# Nanobody design against a DUF2007 protein

The target is the DUF2007 domain-containing protein from Butyricicoccus pullicaecorum.

Target sequence: MLFDKREVFVSYSERDLYQMQHALEQAGIDYVIRQKDIRPHGGARMRWGGNQDAAIEYRILVDKKDEEQARHVIGRC

Starting nanobody, numbered sequentially rather than by an antibody scheme: QVQLQESGGGLVQPGGSLRLSCAASGTIDDINIMGWYRQAPGKERELVASIFDEDRTFYAESVEGRFTISRDNVKNTLYLQMNSLKPEDTAMYYCRDLTTNSWGQGTQVTVSS

Folding the sequences together gives this model.
């Protein structure tokens, strides 16, 4: 029987994600990160200025037993 | 399933350099989040560096400016260039695929006079 995963954080900011990784590591909470590329044309560049790097969506998932602690740790960041 | 194998560790003098490699095999997506971790004897494992989409990188403060994480997506290989090594960098170094939660076996780095 496998543990259910719970999503505790969603971001388009890799800097914020790294901050959450650090916080979860210090709390000893195991986690995985999933990403979804939502950029048009798979990231091909045809653009004039702007922040198109925000097209990757990152999610942090934890085991169900750690969900409450993980949300607490992430919320203090 | 991704399998990871580290190499490149060894004994080096303070101030020296090493380059660690982590070869990935199995089914690899183009965009995996990877990281290097280390664990010194008697200490907890710590995250040293992470690499994200489009090779954006982040580092622990203790290694900022000395270590560089990089990867070659054609060879499916993750690297950690370690410069200006200090005795405090002595540890077992592990690579991790944070998307699949896969870990390598580790490679020992020892910095000693």
């Amino acid at each position: 029987m496998l543990f259910d995963k719970r999503e505790v954080f969603v971001s388009y900011s890799e800097r914020d994600l790294y901050q959450m990784q650090h916080a979860l590591e210090q709390a000893g909470i195991d986690y995985v990160i999933r990403q979804k590329d939502i950029r048009p044309h798979g990231g091909a560049r045809m653009r004039w200025g702007g922040n198109q790097d925000a097209a990757i969506e990152y999610r942090i998932l934890v085991d169900k037993k750690d969900e409450e602690q993980a949300r607490h740790v992430i919320g203090r960041c | 399933q991704v399998q990871l194998q580290e190499s490149g560790g060894g004994l080096v003098q303070p101030g020296g350099s090493l380059r660690l490699s982590c070869a990935a095999s199995g089914t690899i997506d183009d965009i995996n989040i990877m990281g290097w971790y280390r664990q010194a004897p008697g200490k907890e494992r710590e995250l040293v560096a992470s690499i994200f989409d489009e090779d954006r990188t982040f580092y622990a403060e203790s290694v900022e400016g000395r270590f560089t994480i990089s990867r070659d997506n054609v060879k499916n290989t993750l690297y950690l260039q370690m410069n200006s090594l200090k005795p405090e960098d002595t540890a077992m170094y592990y690579c991790r695929d944070l998307t699949t939660n896969s870990w390598g076996q580790g490679t020992q780095v020892t910095v000693s006079s």

All structures and binding changes described here are computational predictions, not laboratory observations.

## Contacts around target I33 and Q21

Q: Would I33V tighten or loosen the grip on the target?

A: Tighten it, the model predicts. Binder I33, in CDR1, rests against target I33 and Q35. Valine keeps the first contact and trades Q35 for target Y58, while binder T99 picks up Q35. The shorter hydrophobic side chain may fit these strands more comfortably. This variant becomes the reference, the design that later steps build on and are compared with.

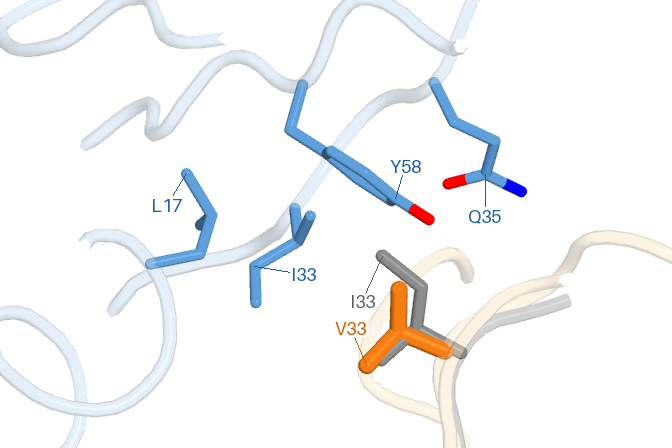
I33V among target L17, I33, Q35 and Y58, with the old side chain gray, the new one orange and target residues blue. Dashes in these pictures mark polar contacts in a single prediction; only those that persist from model to model count as bonds in the text.

Q: Does the S50G variant lose affinity?

A: Yes, predicted affinity falls steeply. In CDR2, S50 lies against target Y18 and hydrogen-bonds to Q21. Glycine has no side chain for either job, a plausible cause, though the model cannot place this variant reliably. S50 stays.

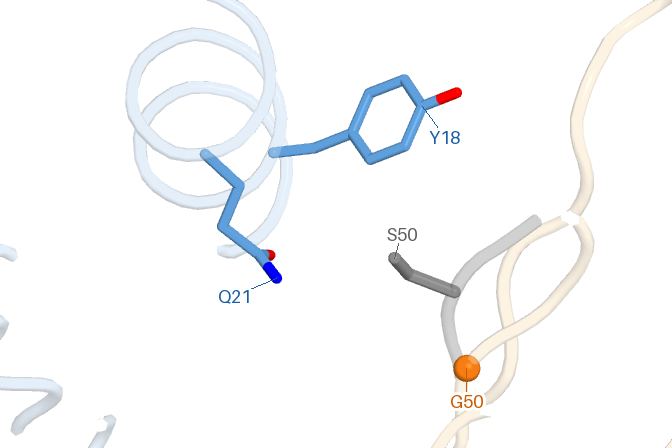
S50G beside target Y18 and Q21.

Q: Suppose someone swaps in V33Y. Is that an upgrade for binding?

A: No, a large predicted downgrade. Valine nestles against target I33 and Y58, whereas tyrosine yields no trustworthy bound arrangement. Its ring is probably too bulky for a site that favors valine even over isoleucine. V33 stays.

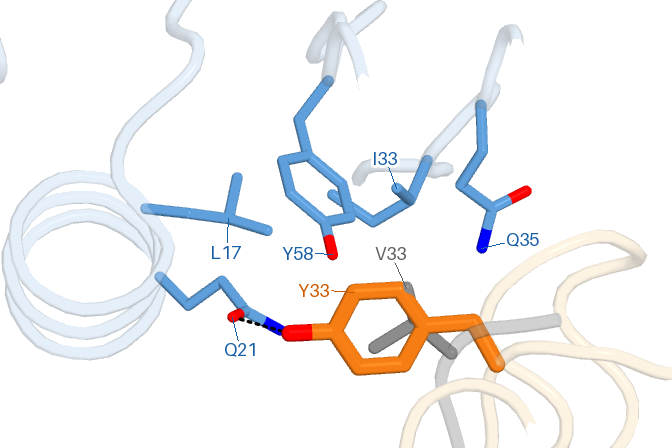
V33Y with target L17, Q21, I33, Q35 and Y58.

Q: How does binding shift, if at all, with L98F?

A: It shifts upward in the model. Both side chains at this CDR3 position touch target Y31 and I33, and the main-chain hydrogen bond with target I33 persists. A broad ring may cover this patch better, apparently outweighing losses elsewhere: binder Y37, L47 and R96 give up interactions with target Y31, Y18 and E25, respectively. L98F joins the reference.

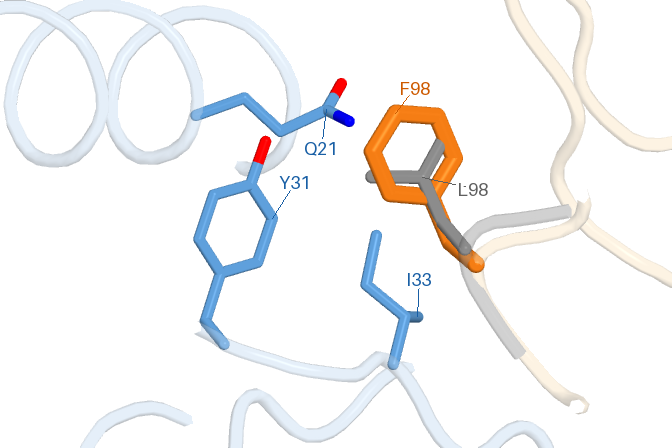
L98F beside target Q21, Y31 and I33.

## CDR2, CDR3 and the surfaces facing them

Q: Is F58Q together with R96K harmful or helpful?

A: Very harmful, according to the prediction. Binder F58, in CDR2, spans E14, R15 and Y18 on a target helix, but glutamine reaches only Y18. In CDR3, lysine preserves R96's salt bridge to target D30 but loses its hydrogen bond to the target Y31 backbone. The binder also shifts position, and neither mutation can be blamed alone. Both are dropped.

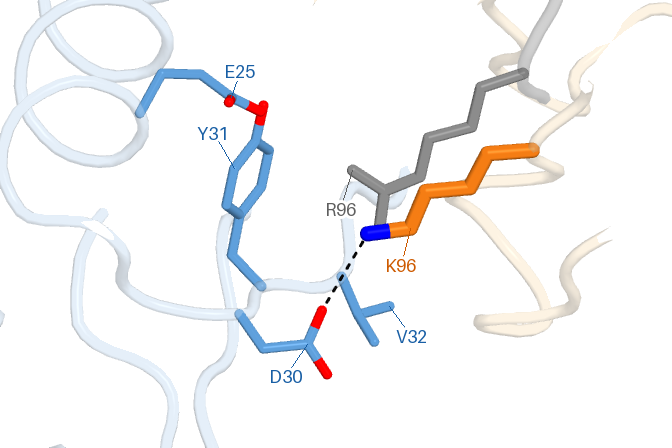
R96K with target E25, D30, Y31 and V32.

Q: Does F58Y make this a better or a worse binder?

A: A worse binder, as modelled. Tyrosine retains the packing against target E14, R15 and Y18 and adds a hydrogen bond to the R15 backbone. These contacts do not explain the decline. The reference keeps F58.

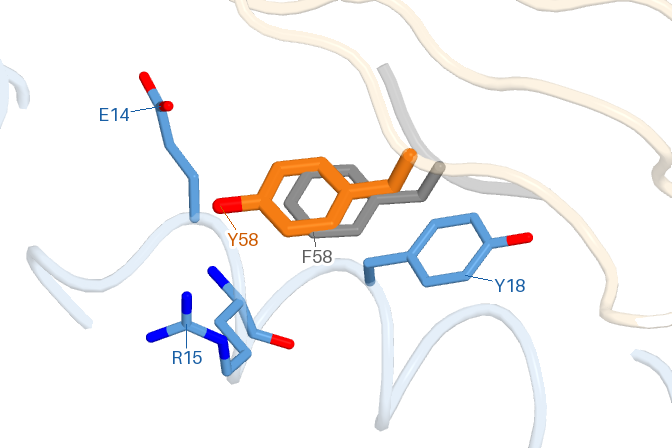
F58Y against target E14, R15 and Y18.

Q: Would F58M tighten or loosen the grip?

A: Loosen it greatly, the model predicts. Methionine touches target R15 and Y18 but lets go of E14. New contacts from binder L47 to target Y18 and from the binder D53 backbone to target Y58 do not compensate. A flexible chain may cover this helix less well than a flat ring, and F58 stays.

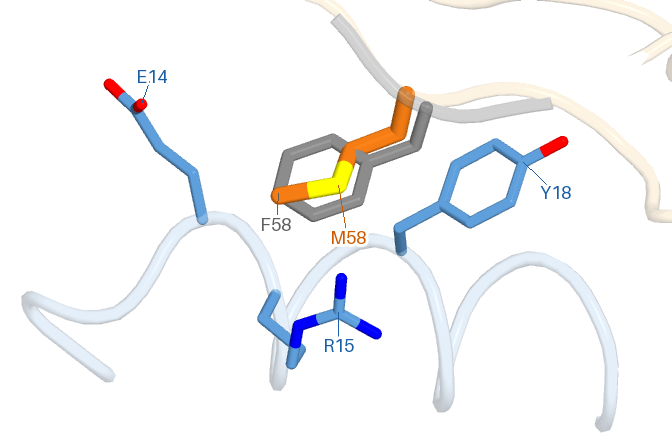
F58M beside target E14, R15 and Y18.

Q: Does the variant carrying D53A and E54R lose affinity?

A: No, it gains predicted affinity. Both acidic CDR2 residues give up salt bridges to target R39. A53 still leans on target I56 and adds a backbone hydrogen bond to target Y58, while R54 only grazes target D53 and A54. Salt bridges can contribute little when water competes for the charges, which may apply here. This step cannot separate the mutations, and both enter the reference.

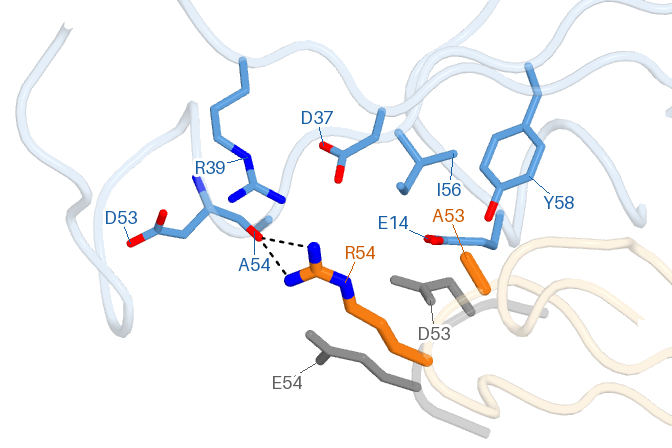
D53A and E54R amid target residues including R39, D53, A54, I56 and Y58.

Q: Suppose F58N is swapped in. Would that be an upgrade?

A: No, a predicted downgrade. Asparagine keeps contact with target Y18 but loses E14 and R15, suggesting that a small polar group cannot replace the ring's surface. Contacts alone do not explain why the penalty is milder than with methionine. F58 remains.

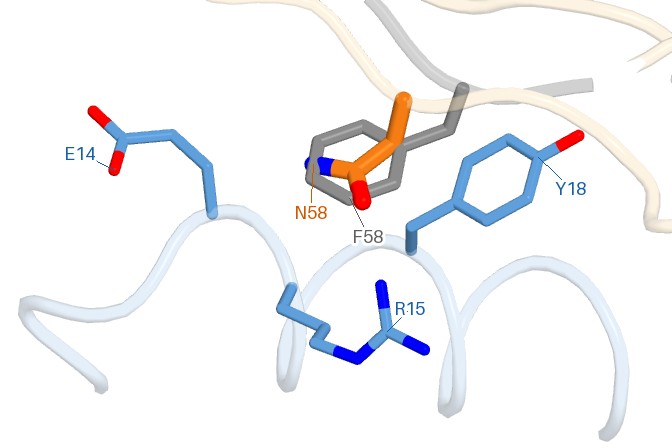
F58N with target E14, R15 and Y18.

Q: Can you tell how binding shifts, if at all, with R56Y?

A: Predicted binding holds about level. Binder R56, in CDR2, touches target E14 and forms a salt bridge with it, but also sits near the positive target R15. Tyrosine keeps the packing and removes both attraction and repulsion, which may roughly cancel. The reference retains R56.

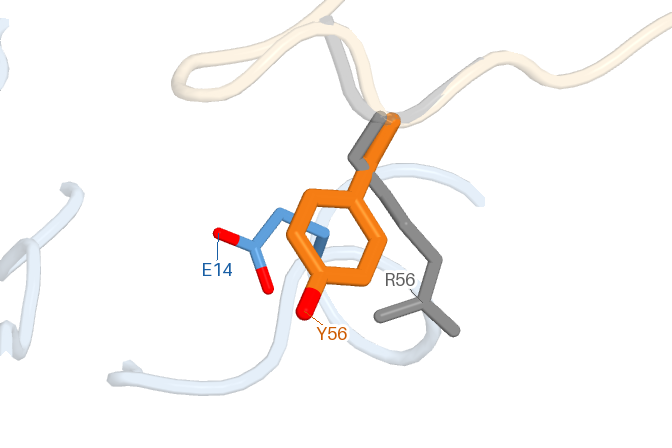
R56Y next to target E14.

Q: Is F58N combined with T99N harmful or helpful?

A: Harmful, by the model's estimate. Binder N58 again reaches only target Y18. In CDR3, N99 keeps threonine's backbone hydrogen bond to target R34, but exchanges its contacts with target Q35 for a hydrogen bond to the target I33 backbone. F58N alone is already unfavorable, so the effect of T99N is unclear. Neither is kept.

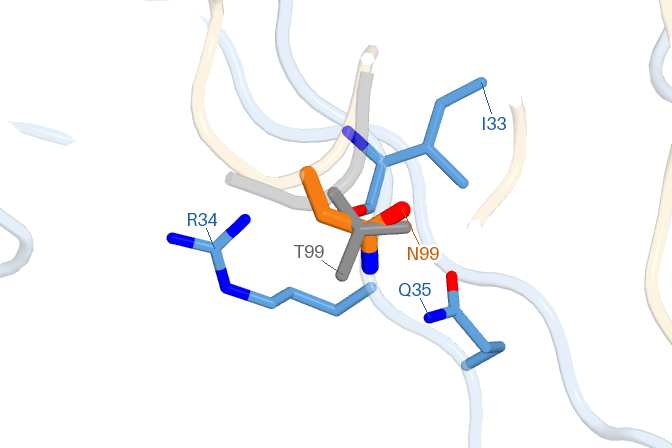
T99N beside target I33, R34 and Q35.

Q: Does F52R turn this into a better or a worse binder?

A: A far worse binder, in the prediction. F52, in CDR2, sits among target E14, L17, Y18 and Y58. Arginine adds a salt bridge to E14 and hydrogen bonds to both tyrosines, yet loses L17, and CDR1 contacts rearrange. Burying a charge in this largely hydrophobic site probably costs more than the new bonds return. F52 stays.

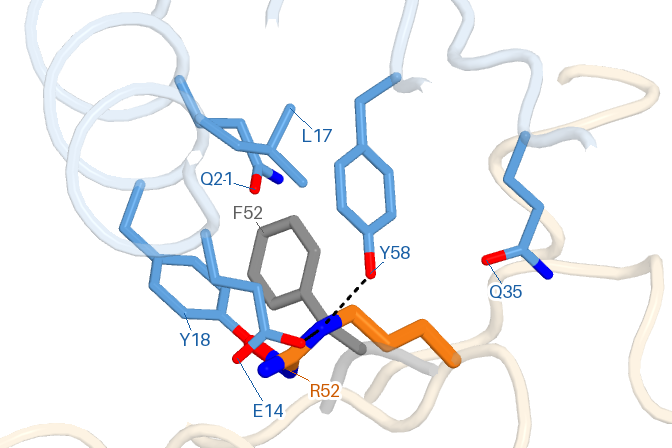
F52R among target E14, L17, Y18, Q21, Q35 and Y58.

Q: Would R54S tighten or loosen the grip?

A: Neither, likely, as computed binding is about the same. Where arginine merely brushes target D53 and A54, serine hydrogen-bonds to target E14 through both backbone and side chain. Binder N32 and A60 meanwhile lose hydrogen bonds to target Q35 and Y18, perhaps offsetting the gains. R54 remains in the reference.

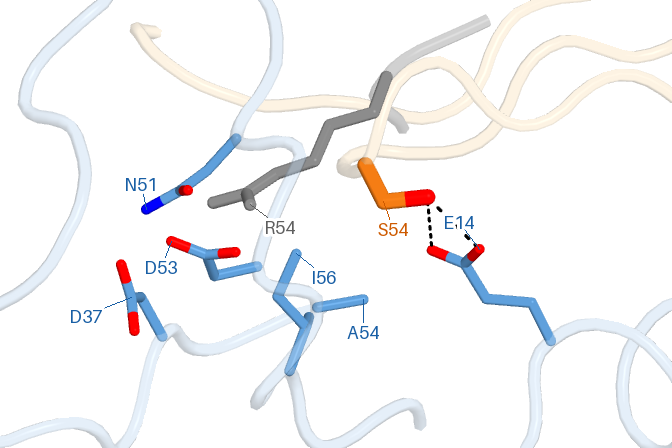
R54S with target residues including E14, N51, D53 and A54.

## The target's Y18 helix, D30 loop and Q35 strand

Q: Does the variant with I31L and S50R lose affinity?

A: Yes, the predicted loss is large. In CDR1, leucine keeps the backbone hydrogen bond to target Q35 but no longer rests against that residue. R50 still hydrogen-bonds to target Q21, but its packing moves from target Y18 to L17. Arginine may crowd a space suited to serine, although this step cannot isolate its effect. Both mutations are discarded.

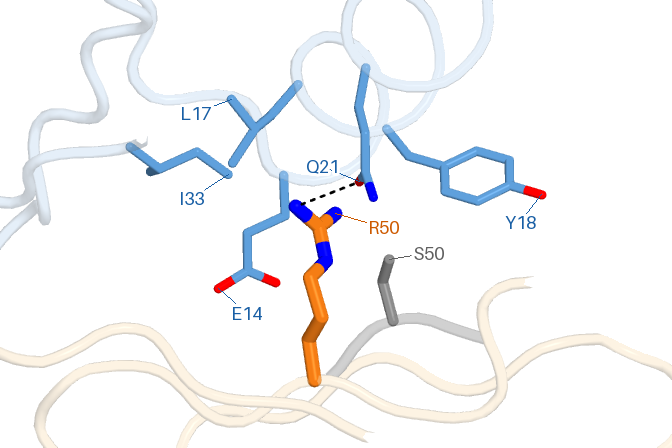
S50R among target E14, L17, Y18, Q21 and I33.

Q: Suppose F58Y goes into the current reference, which carries A53 and R54. Is that an upgrade?

A: No, more of a wash in the model. Tyrosine again covers target E14, R15 and Y18 and adds a hydrogen bond to the R15 backbone. These contacts do not reveal why it is tolerated here and unfavorable in the earlier reference. In neither setting does the extra bond bring a net gain, and F58 stays.

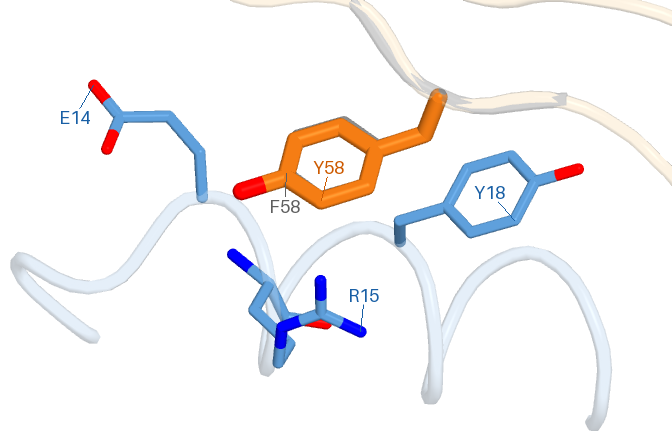
F58Y alongside target E14, R15 and Y18.

Q: Is R96F harmful or helpful?

A: Harmful, the prediction suggests. Binder R96 forms a salt bridge with target D30 and a hydrogen bond to the target Y31 backbone, whereas phenylalanine finds no lasting contact. Binder framework residue R45 gains salt bridges to target E25 and D30 without making up the difference. This acidic loop seems to prefer a positive hydrogen-bond donor at binder position 96, and R96 is retained.

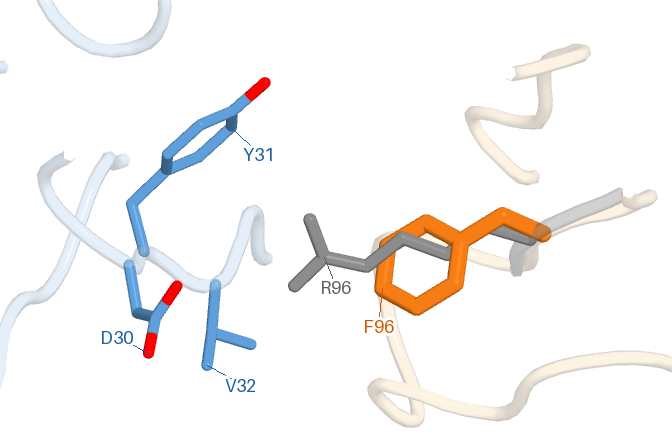
R96F near target D30, Y31 and V32.

## The whole interface

The best design carries I33V, D53A, E54R and L98F. It is predicted to bind far better than the starting nanobody, and its interface is modelled with confidence.

Final sequence: QVQLQESGGGLVQPGGSLRLSCAASGTIDDINVMGWYRQAPGKERELVASIFARDRTFYAESVEGRFTISRDNVKNTLYLQMNSLKPEDTAMYYCRDFTTNSWGQGTQVTVSS

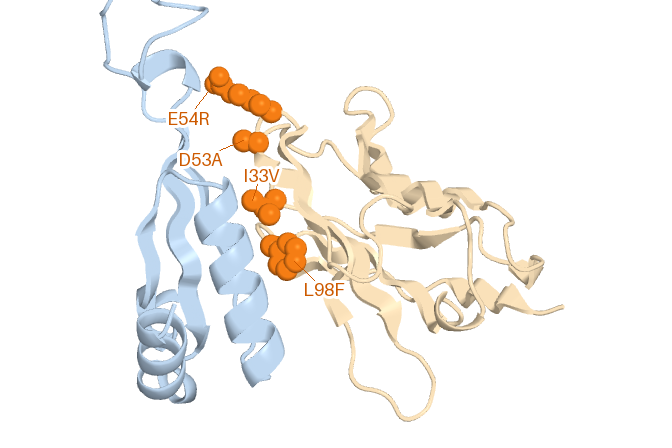
The final complex, with the target pale blue, the binder pale orange and side chains that differ from the start as orange spheres.

The predictions favor aromatic rings against the target's Y18 helix, supplied by binder F52 and F58, with a small polar S50 reaching target Q21. Around target I33, they favor compact valine at binder position 33 and the broader phenylalanine at 98.

Polar contacts surround this core. Binder R96 pairs with target D30, Y37 with target E25, and N32 and T99 with target Q35. Binder A53 and R54 together are preferred to the original acidic pair, and there is some latitude, with serine tolerated at 54 and tyrosine at 56.

The predictions argue against a bulky ring at binder position 33, glycine at 50, arginine at 52, nonaromatic replacements at 58 and phenylalanine at 96. Above all, they favor preserving well-fitted hydrophobic packing over trading it for extra hydrogen bonds or salt bridges.